Researcher: How does a binder grip a helical surface where lysines and acidic residues sit among greasy side chains? That is the problem for a 66-residue minibinder against the replicative helicase inhibitor G39P N-terminal domain-containing protein from Geobacillus.

The target is: MTKKETALLLKHIYALYPNNFPIDEDVLPAMIETWTEVLKDRKYEEIFERLVQYAKENRFPPTPADLCYKEIKPPYFEEYVHDPNAGEDW

The starting binder is: MSWKEFIKKMEDFVKEQGIDLYEGDEELVIIFLRYLIIGHKSGDYEKAFKEFAKEIREYLEKKANS

Co-folded model of the target and the binder:
């Protein structure tokens, strides 16, 4: 993810959790840099879909780790439960 | 004015300027997020929106003069 995509993600999180997301306008650049480093190898569209699903079940804002999806590798797992398209519905 | 109405008012303003927030640069998104925070913390959405609109206009003037 780019810094701009991270800023978009943080905007969505703040809109969902304005009372519980401890973000200050003075620390936004540092927060964007840190979140971008953790999420740099991820795709924005997939992380955003993860945020939507997370928000259905959780009252408190996510950490970057909460949004990192886990890929199920076919040789060792049943794909029925982990359909690659399941994120489109969340 | 509610939180959701405030967010929509800011989104509508950006769109009226001919800007797509998702295609804009990082600076634009930071301005948007900053004023969400300011509006929420102050509880005065009308004042926060007024200052947001002013900063968006200054951003656009800066980009046009670059």
């Amino acid at each position: 993810m780019t810094k701009k995509e991270t800023a978009l993600l943080l905007k969505h999180i703040y809109a969902l959790y304005p009372n519980n997301f401890p973000i200050d306008e003075d620390v936004l650049p540092a927060m964007i840099e840190t979140w971008t480093e953790v999420l740099k190898d991820r795709k924005y569209e997939e992380i955003f879909e993860r945020l939507v699903q997370y928000a259905k079940e959780n009252r408190f804002p996510p950490t970057p780790a909460d949004l990192c999806y886990k890929e199920i590798k076919p040789p060792y797992f049943e794909e029925y439960v982990h359909d690659p398209n399941a994120g489109e519905d969340w | 004015m509610s939180w959701k109405e405030f967010i929509k008012k800011m989104e509508d303003f950006v769109k009226e300027q001919g800007i797509d927030l998702y295609e804009g640069d990082e600076e634009l998104v930071i301005i948007f997020l900053r004023y969400l925070i300011i509006g929420h913390k102050s509880g005065d959405y009308e004042k926060a929106f007024k200052e947001f609109a002013k900063e968006i206009r200054e951003y656009l003037e800066k980009k046009a003069n670059s």

Modeller: Every structure and outcome here reflects a computed prediction, with no laboratory measurement behind it. The binder's second helix runs along target A7, K11, Y14 and L28. Its first helix reaches target A15 and P18, and the loop between them meets target K4. Each candidate makes substitutions in the incumbent, the best binder so far.

Researcher: Binder I7 rests on target A15, and V29 on target A7 and L8. After I7T and V29T, does predicted binding go down?

Modeller: Yes, it goes down. T7 loses its contact, while T29 keeps both neighbours. Threonine's hydroxyl may suit these nonpolar spots poorly.

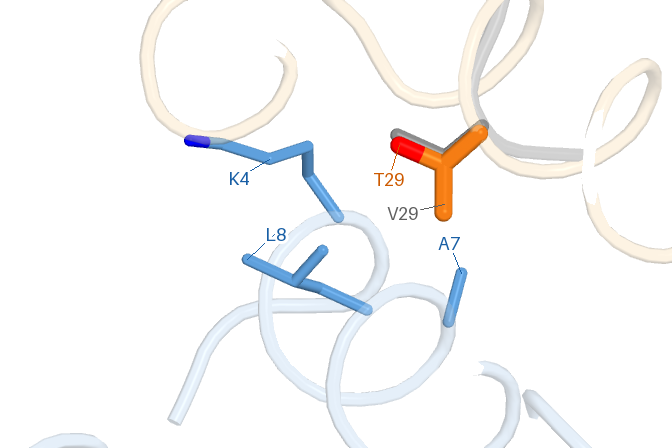
V29T beside target K4, A7 and L8, with the old side chain gray, the new one orange and target residues blue. In every panel, a dashed line is a polar contact in that particular model; a bond that most other predictions lack is treated as absent in the text.

Researcher: L33 lies against target L10, K11, Y14 and L28. H40 touches target Y14 and hydrogen-bonds to the target's P18 backbone and N19. Can L33W with H40W out-bind the incumbent in the prediction?

Modeller: No, it ties, so neither is kept. W33 adds target I23, M31 and I32, while W40 loses both hydrogen bonds. Gain and loss may cancel.

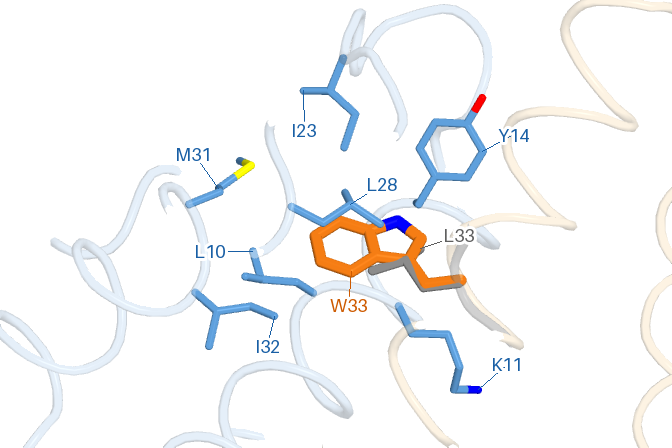
L33W among target L10, K11, Y14, I23, L28, M31 and I32.

Researcher: W3 covers target Y14, A15 and P18, hydrogen-bonding to that alanine's backbone. Is W3L, paired with L33W, a stronger predicted binder?

Modeller: No, it is predicted to be weaker. W33 again reaches widely, but L3 keeps only target P18. Losing the broad ring and its hydrogen bond at position 3 is the likelier cause.

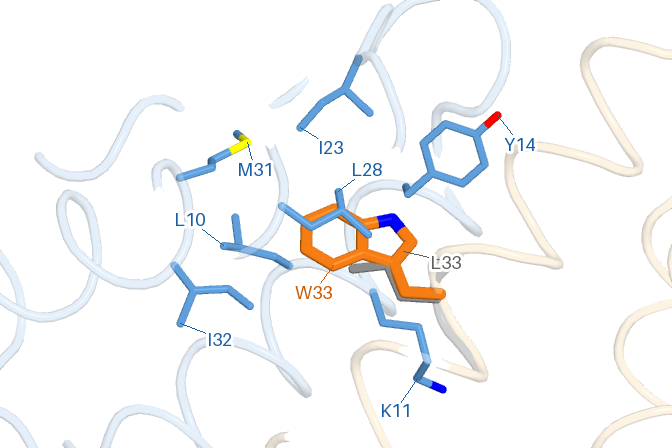
L33W near target K11, Y14, I23, L28 and I32.

Researcher: In the loop, E23 grazes target K4, while E26 on the second helix contacts target K3 and K4. After E23Q and E26Y, does modelled binding fall?

Modeller: No, it stays level. Y26 adds target A7 and I32, perhaps offsetting the removal of two negative charges near lysines.

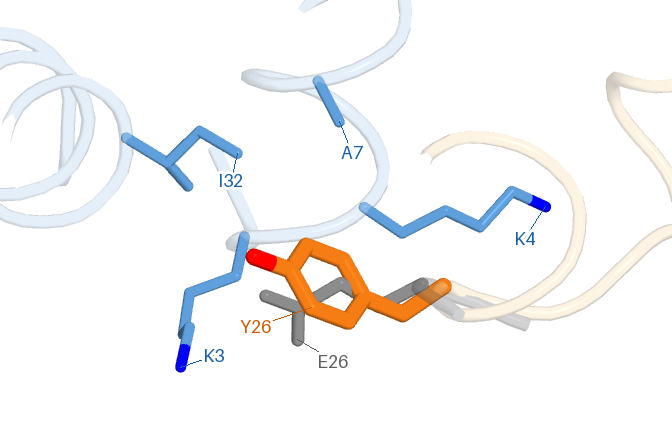
E26Y beside target K3, K4, A7 and I32.

Researcher: Loop residue Y22 touches target L8 and H12, and its backbone bonds to target K4. Can Y22I, with L33I in the middle of the second helix, out-bind the incumbent as modelled?

Modeller: Yes, it can, and it becomes the incumbent. I22 keeps only the backbone bond, I33 contacts target A7, K11 and L28, and V29 gains target K4. Compact side chains may seat the helix better, though neither substitution can be credited alone.

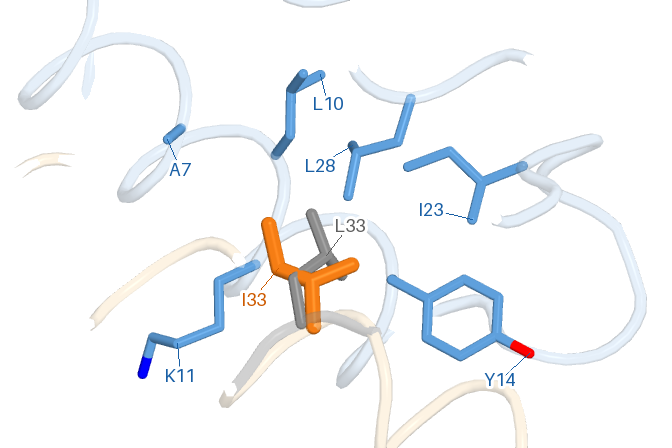
L33I among target A7, L10, K11, Y14, I23 and L28.

Researcher: Loop residue L21 now brushes target K4, L8 and K11, and R34 leans on target E25. Is L21T with R34K expected to bind more strongly?

Modeller: No, it is expected to be far weaker. K34 forms a salt bridge with target E25, but T21 has no lasting contact and I22 loses its backbone bond. An unsettled loop may outweigh the new bridge.

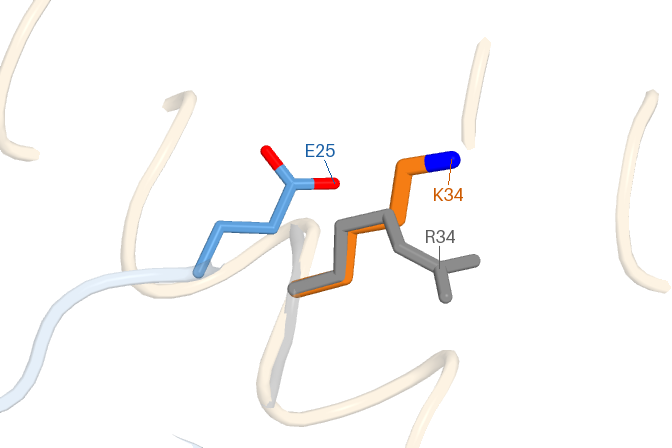
R34K beside target E25.

Researcher: V29 sits against target K4, A7 and L8, and R34 against target E25. After V29W and R34N, does computed binding drop?

Modeller: Yes, it drops. W29 trades target K4 for K11, N34 still meets target E25, and binder H40 leaves target Y14. The bulky ring may shift the helix, or the lost positive charge may matter.

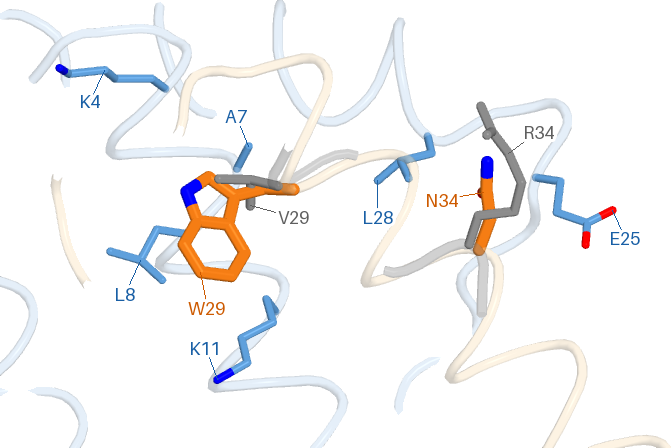
V29W and R34N with target K4, A7, L8, K11, E25 and L28.

Researcher: I22 holds target K4 through its backbone, and E26 lies along target K3 and K4. Is I22F with E26W predicted to out-bind the incumbent?

Modeller: No, it falls short. F22 adds target E5, L8 and Y44, and W26 adds target I32, but binder V29, I30 and K41 each lose a contact. The rings may gain their hold at their neighbours' expense.

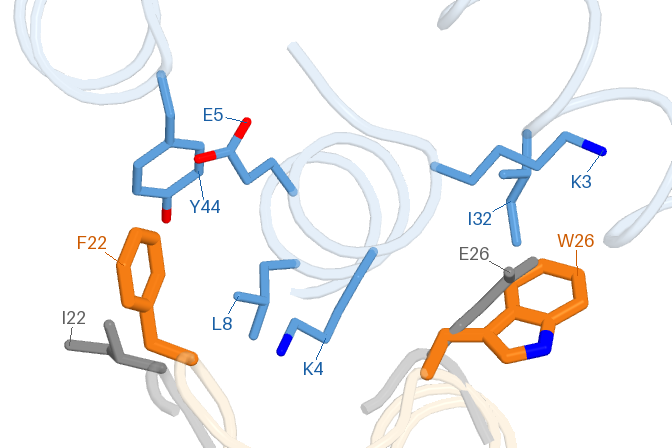
I22F and E26W with target K3, K4, E5, L8, I32 and Y44.

Researcher: Farther along the second helix, L36 touches target Y14, and H40 meets target Y14, P18 and N19. Is L36M with H40K a stronger binder in the prediction?

Modeller: Yes, it is predicted stronger, and both substitutions carry forward. M36 spans target K11, Y14 and A15, while K40 still touches target P18 and bonds to N19. Binder I7 leaves target A15. Flexible methionine may follow this surface better, though the lysine could also contribute.

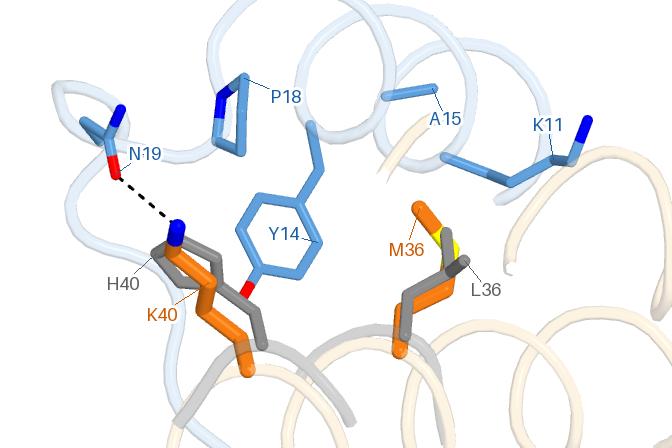
H40K and L36M with target K11, Y14, A15, P18 and N19.

Researcher: E26 contacts target K3 and K4, and R34 now has a salt bridge with target E25. After E26A and R34S, does predicted binding decline?

Modeller: Yes, it declines. A26 retains only target K4, and S34 merely skims target L28. Both substitutions remove reach and a complementary charge, which probably explains the loss.

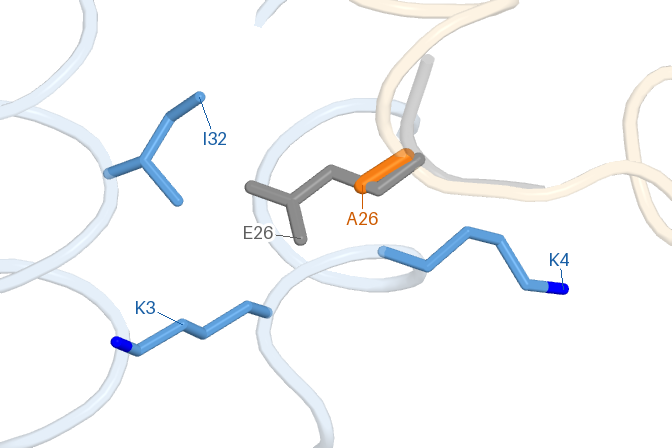
E26A beside target K3, K4 and I32.

Researcher: The binder's own K4 rests on target W90, and loop residue G24 grazes target K4. Can K4V with G24P beat the incumbent's predicted binding?

Modeller: No, it falls short. V4 disengages and P24 reaches target L8, while binder L21 and I22 lose their contacts. Rigid proline may bend the loop unfavorably.

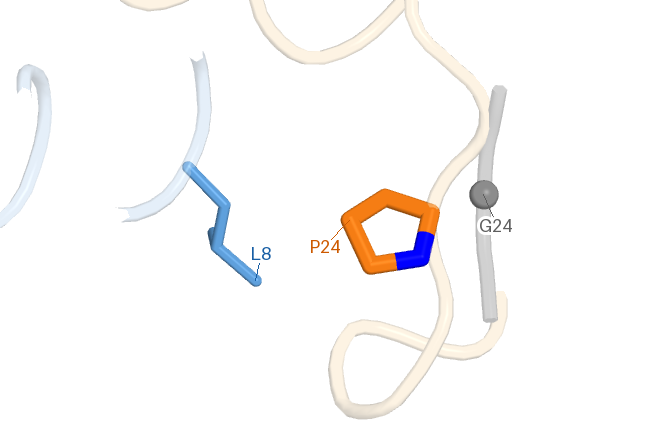
G24P beside target L8.

Researcher: E11, on the first helix, forms a salt bridge with target K11, and I33 touches target A7, K11 and L28. Is E11R with I33F a stronger modelled binder?

Modeller: No, it is modelled as far weaker. R11 loses the bridge, and F33 trades target A7 for L10, Y14 and I23. Reversing the charge near a lysine is a plausible cause, since an earlier candidate tied with a large ring at 33.

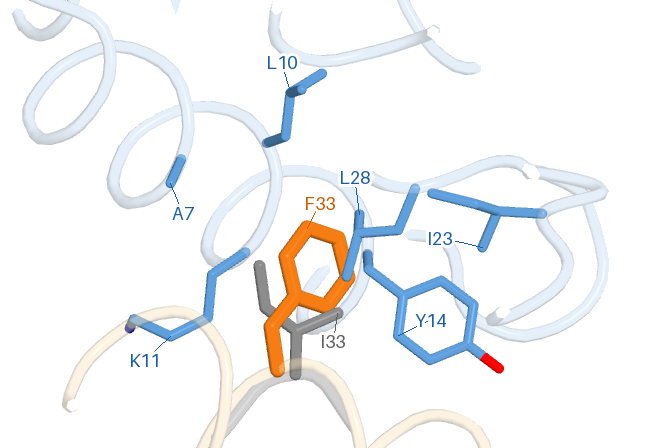
I33F among target A7, L10, K11, Y14, I23 and L28.

Researcher: L21 now lies against target K11, and E23 just reaches target K4. After L21H and E23I, does expected binding go down?

Modeller: Yes, it goes down. Binder I23 finds target L8, but H21 has no stable partner, I22 loses its backbone bond, and V29 leaves target K4 and L8. Leucine at 21 may help position this whole region.

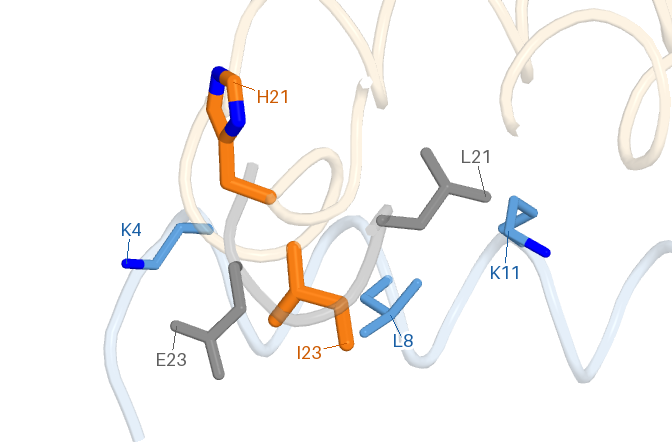
E23I and L21H with target K4, L8 and K11.

Researcher: Binder K4 meets target W90, and E23 brushes target K4. Can K4L with E23L out-bind the incumbent as computed?

Modeller: No, it ties. L4 only skims target A15 and L23 target K4, while the backbones of binder L21 and G24 gain bonds to that lysine. Neither original side chain seems essential.

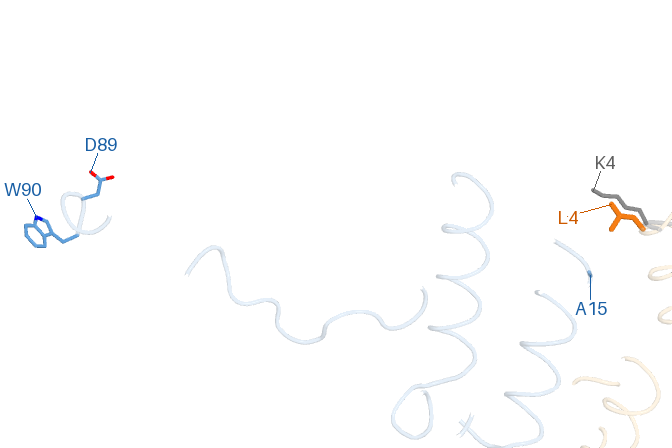
K4L near target A15, D89 and W90.

Researcher: K4M replaces that same partner of target W90, and I22E changes the residue whose backbone holds target K4. Is this candidate a stronger predicted binder?

Modeller: No, it is predicted to bind about as well. M4 grazes target A15. E22 keeps the backbone bond, touches target L8 and hydrogen-bonds to target H12. The added contacts bring no evident advantage.

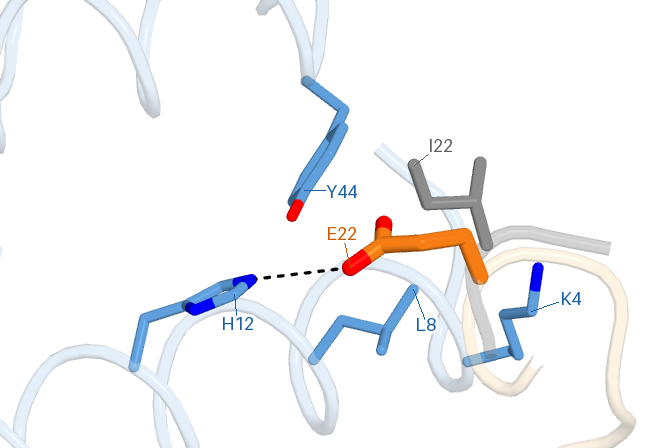
I22E beside target K4, L8, H12 and Y44.

Researcher: Loop residue D25 scarcely meets target K4, while I37 nestles against target Y14, I23 and D24. After D25N and I37R, does modelled binding fall?

Modeller: Yes, it falls steeply. N25 stays peripheral. R37 keeps target Y14 and bonds to the backbone of target I23, but binder K41 loses its salt bridge. A charged group probably suits this largely nonpolar patch poorly, although D25N may share the blame.

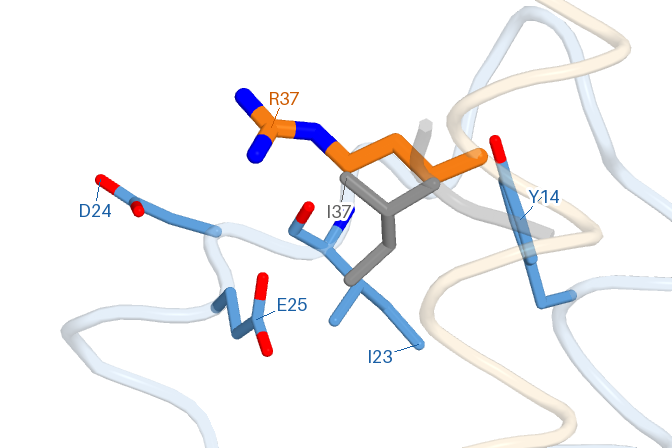
I37R among target Y14, I23, D24 and E25.

Researcher: K41 pairs with target D24, and I22 has its backbone bond to target K4. Is I22E with K41G expected to out-bind the incumbent?

Modeller: No, it ties. G41 loses the salt bridge, while E22 keeps its bond and adds target L8. The bridge may be dispensable, or new loop contacts may compensate.

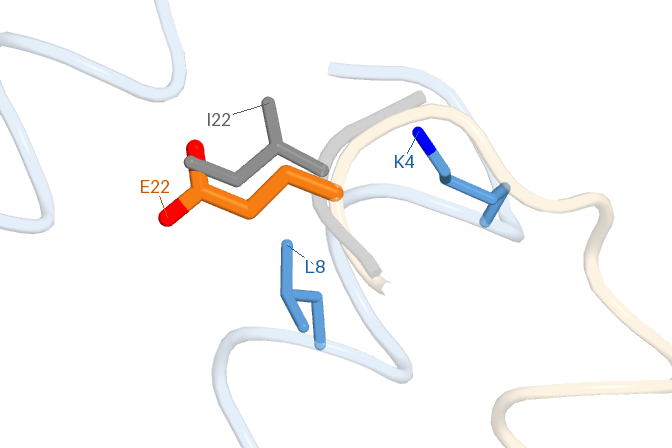
I22E beside target K4 and L8.

Researcher: L21 rests on target K11, and D25 lightly touches target K4. Is L21A with D25Y a stronger computed binder?

Modeller: No, it is computed to be weaker. A21 loses contact, Y25 gains nothing, and V29 slips from target K4 and L8. Alanine is probably too short to stand in for leucine.

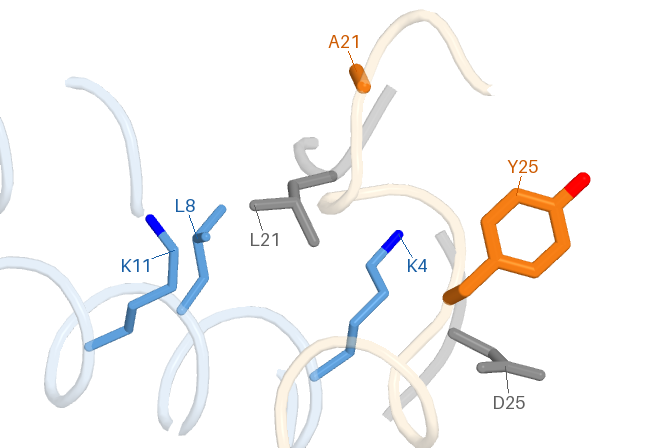
L21A and D25Y with target K4, L8 and K11.

Researcher: Binder E11 pairs with the charge of target K11, and binder F32 lies against the same lysine. After E11Y and F32R, does predicted binding drop?

Modeller: Yes, it drops. Y11 makes no lasting contact, and R32 brings a positive charge close to target K11. Replacing attraction with repulsion is the likely cost.

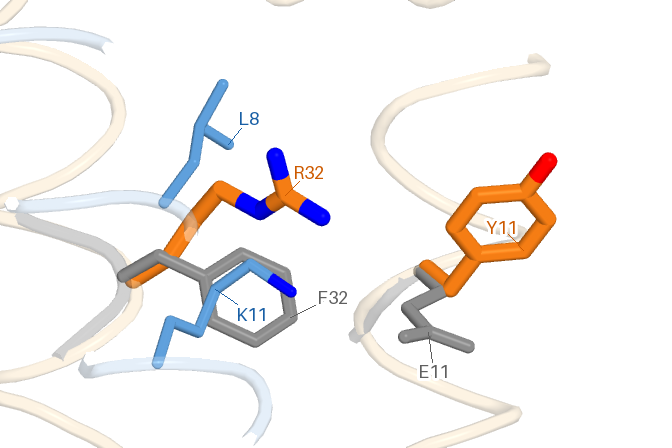
F32R and E11Y with target L8 and K11.

Researcher: Which design comes out best overall?

Modeller: The one carrying Y22I, L33I, L36M and H40K. It is predicted to bind far better than the start, with a confidently modelled interface.

Its sequence is: MSWKEFIKKMEDFVKEQGIDLIEGDEELVIIFIRYMIIGKKSGDYEKAFKEFAKEIREYLEKKANS

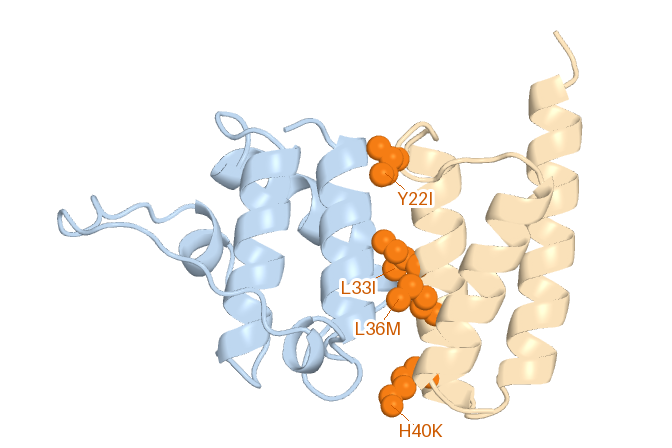
The whole final complex, with the target pale blue, the binder pale orange and side chains that differ from the start as orange spheres.

Researcher: What does this target want from a binder?

Modeller: The substitutions come in pairs, so individual roles are inferences. The predictions favor a nonpolar face on the second helix, with compact V29, I33 and I37 and flexible M36. Flanking it, they favor the W3 ring over target Y14, A15 and P18, and leucine at 21 in a loop whose backbone can bond to target K4.

They also favor matching polar partners: binder E11, alongside aromatic F32, at target K11; E26 near target K3 and K4; R34 at target E25; and a hydrogen-bonding K40 at target N19. Binder positions 4, 22, 23 and 41 appear more tolerant.

The predictions argue against positive charge at binder positions 11, 32 or 37, proline at 24, and replacing W3, L21, V29 or R34. No candidate that introduces an aromatic ring improves predicted binding, even when it touches more of the target.